User: What is the target?

Reply: It is a cyanophage baseplate Pam3 plug gp18 domain-containing protein from Bacillota, possibly just one domain.

User: Here is the target: MFIIPLTTSPNQKFTSTIPVDGKKIKFNFFLRFNTEAKYWVLDIFDSKNDSLIVSVNLVCGSNLLEQYSYLNIGSAYILKVDATLAGDKPNEYNLGTDFLLLWGDTL

And the starting nanobody, numbered sequentially: EVQLVESGGGLVQAGGSLRLSCVASGIDIADNRNAWYRQPPGNERDWVATIILDFTREADSVKGRFTVSRDNAKNTLYLQMNSLEPEDTATYYCWDDVEDIWGQGTLVTVSS

The two are predicted to dock like this:
Amino acid sequence: MFIIPLTTSPNQKFTSTIPVDGKKIKFNFFLRFNTEAKYWVLDIFDSKNDSLIVSVNLVCGSNLLEQYSYLNIGSAYILKVDATLAGDKPNEYNLGTDFLLLWGDTL
Amino acid sequence: EVQLVESGGGLVQAGGSLRLSCVASGIDIADNRNAWYRQPPGNERDWVATIILDFTREADSVKGRFTVSRDNAKNTLYLQMNSLEPEDTATYYCWDDVEDIWGQGTLVTVSS
């Protein structure tokens, strides 16, 4: 399992090489904050910048990649640093601090 | 049986230090989200610190004074508490995310 460091910059592009299923996979990420609906959205691209998954809402609970297991790109979760904190969605100020993005092996 | 058992609490003077331990049995807590919470007398349970993998975060009220750590080989979560203040007086609980279980708590009393 691997923690992906995030910031609150509202339109971020970044690359991360993540250990998945015993190998390292290079992803290109686009992370944006929807100011109208007040949530973060993640787009996931492969190393060639072809889209893998678009418009993943960053919310706590189940595996964000649950319906994409066929891609063999792992699993992902939003976890609260304080599990008793109210709310299951990071806002524009607390992503990467109160809410962490974790990436694990394919389920 | 799955359980978490805290120890190391007691009476300590302000400015002193304590190290709390939380021994897990029946589960492996390695790399899990584990946390310390505290409940001051007559108050709600407050978050103190969290460890996930090697990432740690302490609450702002204890940052620089308290440190969370884990020894995966001993299946034990720790809280090192330094520069203790009377406001740190509380029952301290450890928690494991995977099993969603709490320990029974260990009382820390900080006298002035």

Where do they meet?

Reply: A structure prediction model supplies every structure and outcome here; nothing is measured. The binder's CDR2 covers a largely hydrophobic target patch including Met1, Ile3, Val81 and Leu100. Its Arg33, in CDR1, meets target Leu79 and Lys80, while framework Tyr37 and Trp47 and CDR3's Trp95 cover the target's Val81 to Thr84 loop. Each variant swaps binder residues in the parent, the best design so far.

User: Is Arg33Glu + Thr50Tyr + Arg57Thr likely to make the binder stickier?

Reply: No, likely far less sticky. No reliable pose emerges. The parent's three residues hydrogen-bond to the target backbone at Lys80, Val81 and Thr97 respectively, so several anchors are disturbed together.

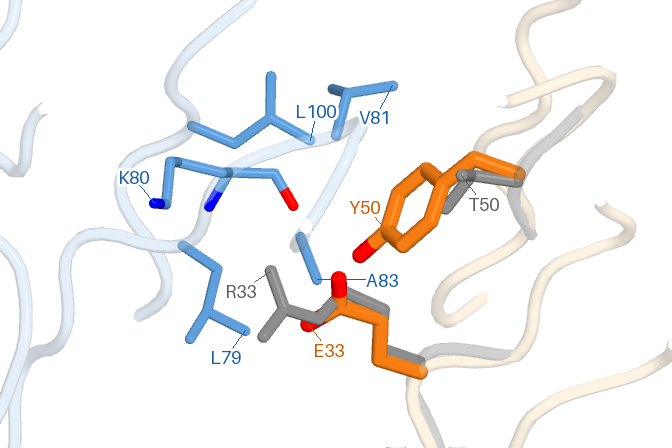
Arg33Glu and Thr50Tyr on the parent's pose near target Leu79, Lys80 and Val81, with old side chains gray, new ones orange and target residues blue. In every panel, a dashed line is a polar contact in that particular model; the description keeps to bonds found in a majority of the models.

User: With Ile52Phe, would the complex be more or less stable?

Reply: Far more stable, by prediction, making this the new parent. Ile52 touched target Ile3; the pose shifts and Phe52 lies against Met1, Tyr77 and Leu79, a greasy surface that plausibly suits a broad ring. Binder Asp54 gains a hydrogen bond to Met1's backbone, while Arg57 loses its bond to Thr97.

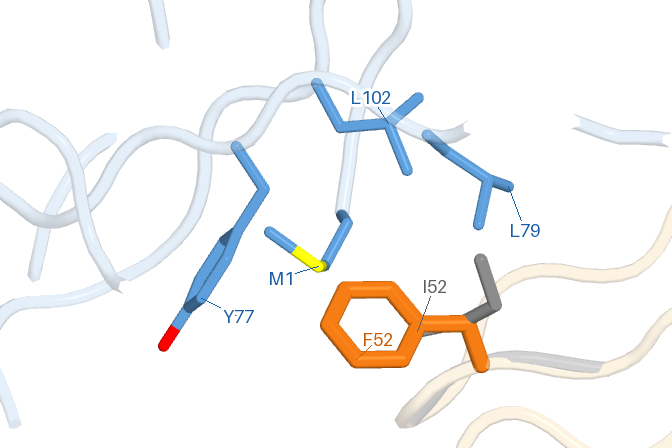
Ile52Phe beside target Met1, Tyr77 and Leu79, with the old binder overlaid on the new pose.

User: How would you rate Arg33Trp?

Reply: Harmful, most likely. Tryptophan touches target Leu79, Lys80 and Ala83 but loses arginine's hydrogen bond to the Lys80 backbone. The added bulk apparently does not compensate.

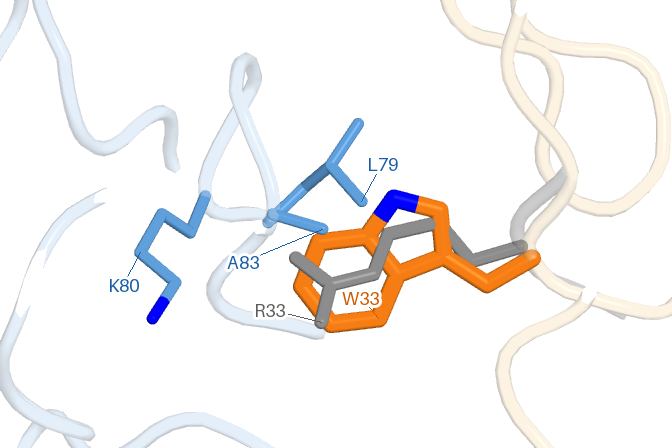
Arg33Trp near target Leu79, Lys80 and Ala83.

User: Does Thr50Gly + Leu53Gly + Arg57Lys + Trp95Tyr impair binding?

Reply: Yes, predicted binding is badly impaired. The glycines give up the bond to target Val81 and the packing on Met1 and Tyr77, while Tyr95 only grazes Ala83. Lys57 settles against Val81 and Leu100, seemingly too little to offset those losses.

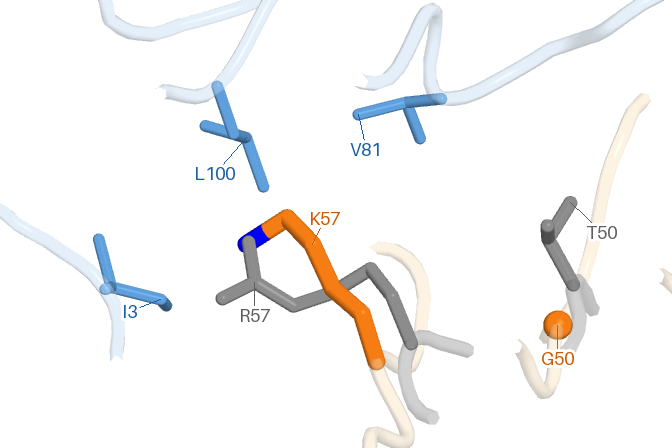
Arg57Lys and Thr50Gly near target Ile3, Val81 and Leu100.

User: Is Phe52Val + Leu53Phe + Asp54Glu harmful or helpful?

Reply: Very harmful, apparently: the model cannot place the binder with confidence. All three original residues touched target Met1, and valine may be too short to replace the ring.

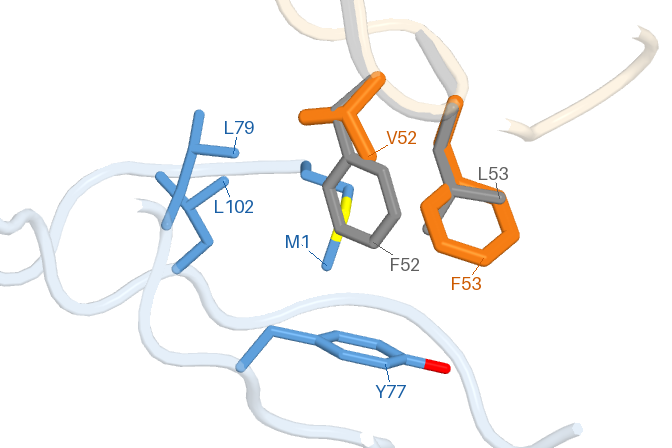
Phe52Val and Leu53Phe on the parent's pose near target Met1, Tyr77 and Leu79.

User: Would Phe52Asn + Leu53Tyr + Asp54Glu + Phe55Gly make it stickier?

Reply: No, likely much less sticky, with no dependable pose. Phe55 covered target Ile3, Leu79, Leu100 and Leu102. Removing both phenylalanines probably leaves the hydrophobic patch poorly covered.

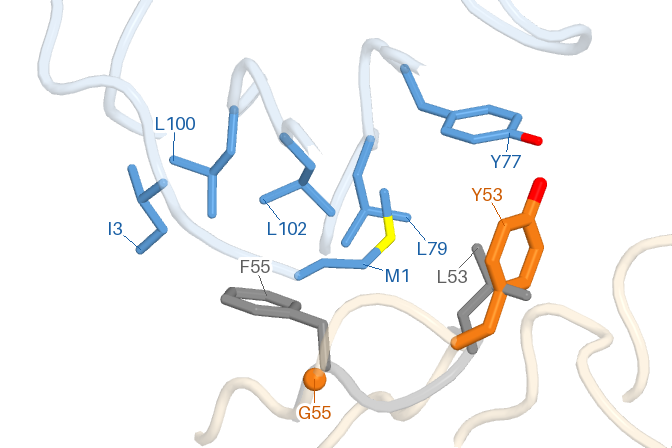
Leu53Tyr and Phe55Gly on the parent's pose near target Met1, Ile3, Tyr77 and Leu100.

User: What happens to the complex's stability with Arg33Asp + Asp54Arg + Phe55Trp + Arg57Trp?

Reply: It is predicted to fall sharply, and the placement becomes uncertain. Two charge reversals hit residues bonded to the backbone of target Lys80 and Met1, and two tryptophans may crowd the patch. No single cause stands out.

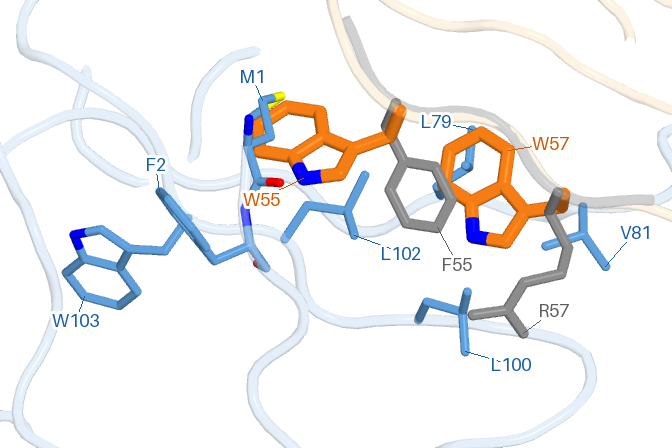
Phe55Trp and Arg57Trp on the parent's pose near target Leu79, Val81, Leu100 and Leu102.

User: How does Phe52Ile + Leu53Ile + Phe55Tyr + Arg57Lys rate?

Reply: Most likely harmful. The pose shifts, Ile52 makes only glancing contacts, and Asp54 lets go of target Met1. Tyr55 bonds to the target's Thr97 backbone and Lys57 forms a salt bridge with Asp98, but these polar gains seem not to repay the lost packing.

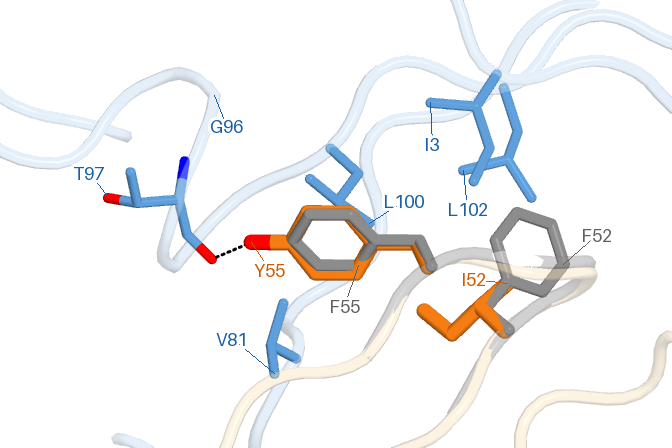
Phe55Tyr and Phe52Ile near target Ile3, Thr97 and Leu100, with the old binder overlaid on the new pose.

User: Does Arg33Ile + Leu53Lys + Phe55Tyr + Glu58Ser impair binding?

Reply: No, it improves predicted binding and becomes the parent. Ile33 keeps target Leu79 but drops the Lys80 bond. Lys53 still lies against Met1 and Tyr77, presumably through its hydrocarbon stem, and Tyr55 keeps phenylalanine's partners. Position 58 has no lasting contact either way, while Arg57 now rests on Leu100. These small changes do not clearly explain the gain.

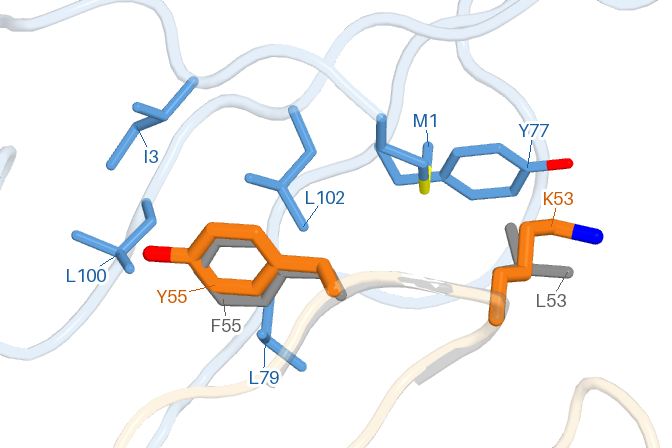
Phe55Tyr and Leu53Lys near target Met1, Ile3, Tyr77 and Leu100.

User: Is Ile33Gly harmful or helpful?

Reply: Severely harmful, the model suggests, and no convincing pose remains. Glycine has no side chain to lay against target Leu79 and may also loosen CDR1.

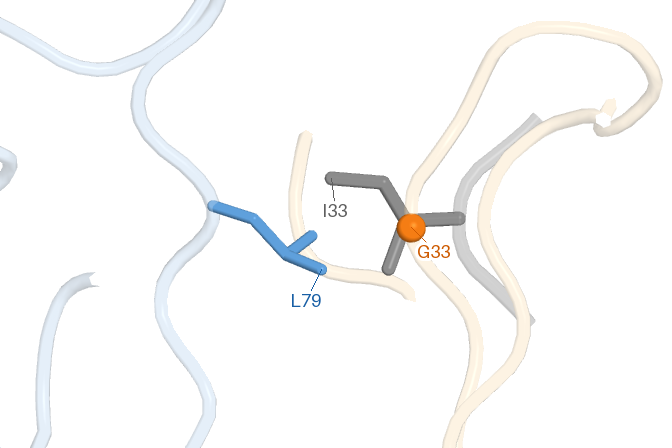
Ile33Gly beside target Leu79.

User: Is Phe52Asn + Asp54Val + Tyr55Lys + Arg57Tyr likely to be stickier?

Reply: No, likely far less sticky, without a trustworthy pose. Both rings that covered target Leu79 and its neighbors become polar or charged, probably a poor match for that surface.

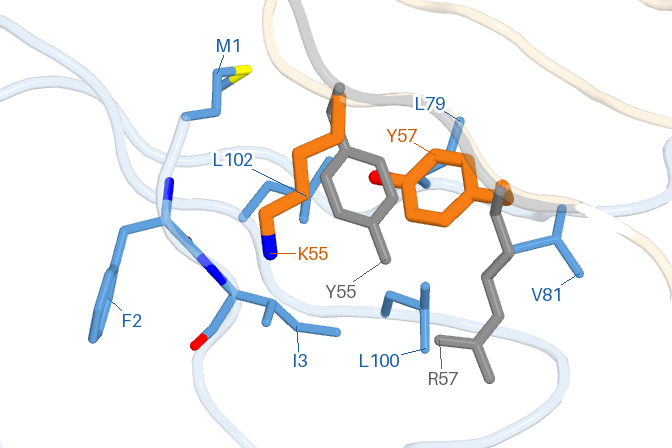
Tyr55Lys and Arg57Tyr on the parent's pose near target Ile3, Leu79 and Leu100.

User: With Phe52Ile alone, is the complex more or less stable?

Reply: Much less stable in the prediction, with no clear placement. Isoleucine is hydrophobic too, so spanning target Met1, Tyr77 and Leu79 seems to need the ring's reach and shape.

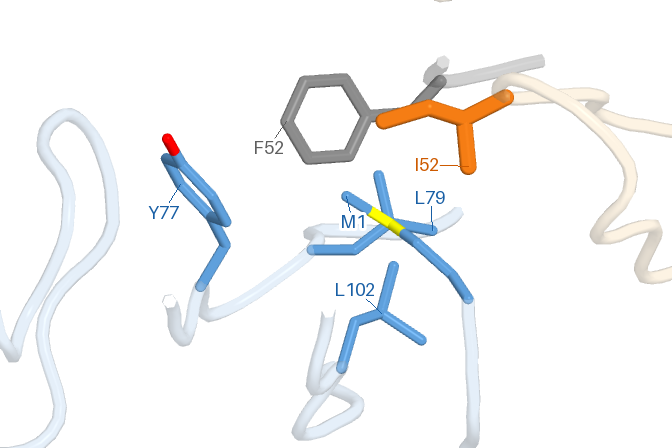
Phe52Ile near target Met1, Tyr77 and Leu79.

User: How would you rate Lys53Leu + Asp54Glu + Arg57Tyr?

Reply: Very harmful, most likely; the pose is unresolved. Leu53 served in earlier parents, so suspicion falls on the longer Glu54 disturbing the bond to target Met1, or on Tyr57 crowding Leu100.

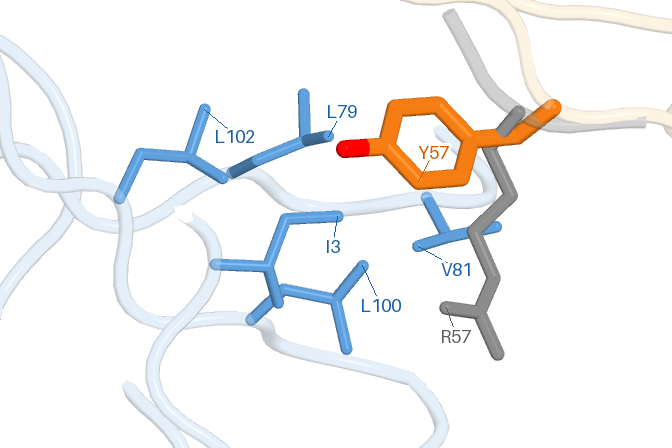
Arg57Tyr near target Val81, Leu100 and Leu102.

User: Does Thr50Asn + Lys53Ala + Tyr55Leu + Arg57Met impair binding?

Reply: Yes, it is predicted to be heavily impaired, with no firm pose. Smaller side chains at 53 and 55 probably cover less of the patch, and replacing Thr50 risks its bond to target Val81.

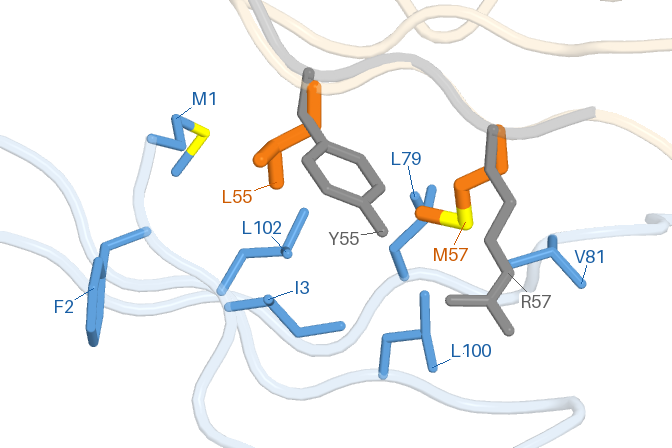
Tyr55Leu and Arg57Met on the parent's pose near target Ile3, Leu79 and Leu100.

User: Is Ile33Arg + Arg57Thr + Glu99Ala harmful or helpful?

Reply: Helpful, apparently, and it becomes the parent. Arg33 restores the bond to the target's Lys80 backbone while keeping Leu79. Position 57 trades Leu100 for Val81, and binder Tyr37 gains packing on Asp82. Position 99, in CDR3, has no stable contact before or after. The restored bond may contribute, but no swap is isolated.

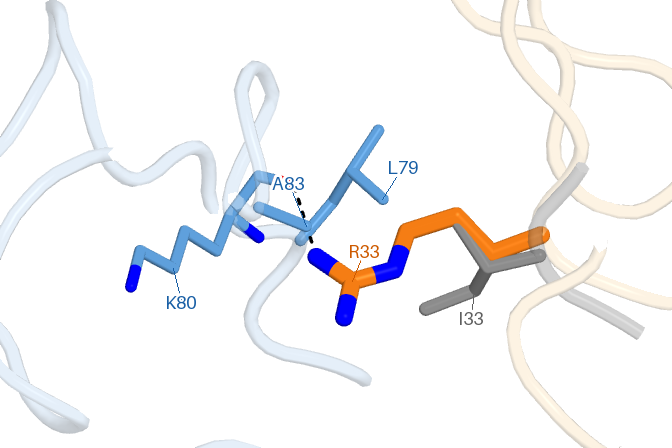
Ile33Arg near target Leu79, Lys80 and Ala83.

User: Would Asn32Asp + Phe52Ile + Lys53Leu + Tyr55Phe make it stickier?

Reply: No, likely far less sticky, and the binder finds no reliable position. Asn32, in CDR1, had no lasting target contact. Losing Phe52 is the leading suspect, since that swap alone was damaging earlier.

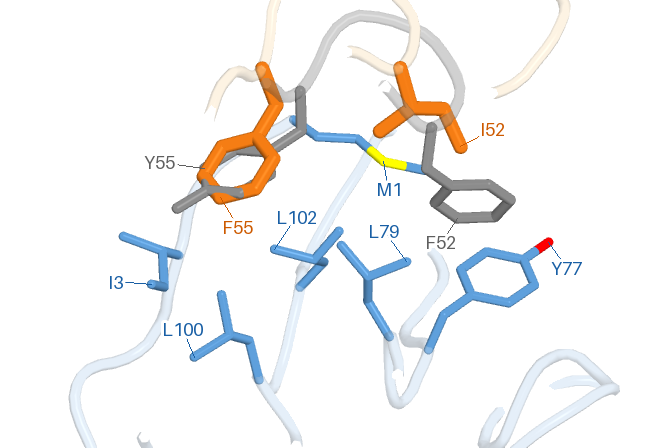
Tyr55Phe and Phe52Ile near target Met1, Tyr77, Leu79 and Leu100.

User: Would Arg33Thr + Lys53His + Tyr55Phe make the complex more or less stable?

Reply: Less stable, as modelled. Thr33 keeps target Leu79 but loses the Lys80 bond, and His53 keeps Met1 but loses Tyr77. Phe55 retains tyrosine's partners, and Thr50 picks up Leu79.

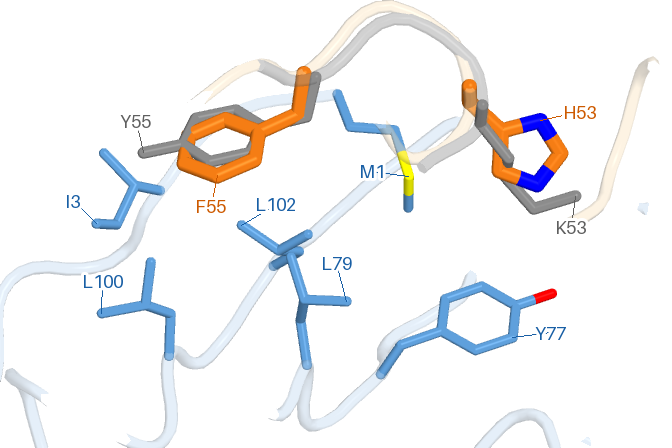
Tyr55Phe and Lys53His near target Met1, Tyr77, Leu79 and Leu100.

User: How does Tyr55Phe rate by itself?

Reply: Neutral, most likely, so the parent stays. Either ring covers target Ile3, Leu79, Leu100 and Leu102, suggesting the hydroxyl matters little. The previous variant's loss therefore probably arises at 33 or 53.

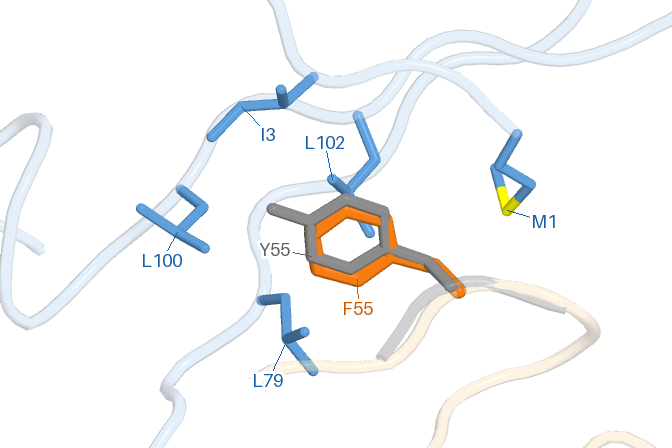
Tyr55Phe near target Ile3, Leu79, Leu100 and Leu102.

User: Which design is best overall?

Reply: The current parent, with a confidently modelled interface and far better predicted binding than the start. It carries Ile52Phe + Leu53Lys + Phe55Tyr + Arg57Thr + Glu58Ser + Glu99Ala: EVQLVESGGGLVQAGGSLRLSCVASGIDIADNRNAWYRQPPGNERDWVATIFKDYTTSADSVKGRFTVSRDNAKNTLYLQMNSLEPEDTATYYCWDDVADIWGQGTLVTVSS

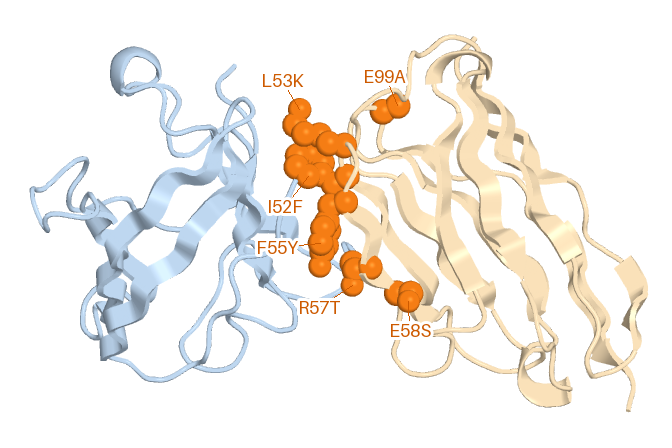
The final complex, with the target pale blue, the binder pale orange and side chains that differ from the start as orange spheres.

User: What does this target want from a binder?

Reply: The predictions favor two CDR2 rings on its hydrophobic patch: phenylalanine at 52 against target Met1, Tyr77 and Leu79, and tyrosine or phenylalanine at 55 against Ile3, Leu79, Leu100 and Leu102. Position 53 accepts lysine or leucine, both reaching Met1 and Tyr77, and 57 accepts threonine or arginine.

Around that core, they favor hydrogen bonds to the target backbone: binder Arg33 to Lys80, Thr50 and Trp47 to Val81, Asp54 to Met1 and Tyr37 to Ala83, with Trp95 resting on Ala83. Isoleucine is also workable at 33. Thr50, Asp54 and Trp95 change only alongside other swaps, and Tyr37 and Trp47 never do, so their individual importance is uncertain.

The predictions argue against isoleucine at 52 and glycine or tryptophan at 33. Less directly, they disfavor small or polar residues at 52, losing the ring at 55, and bulky aromatics at 57.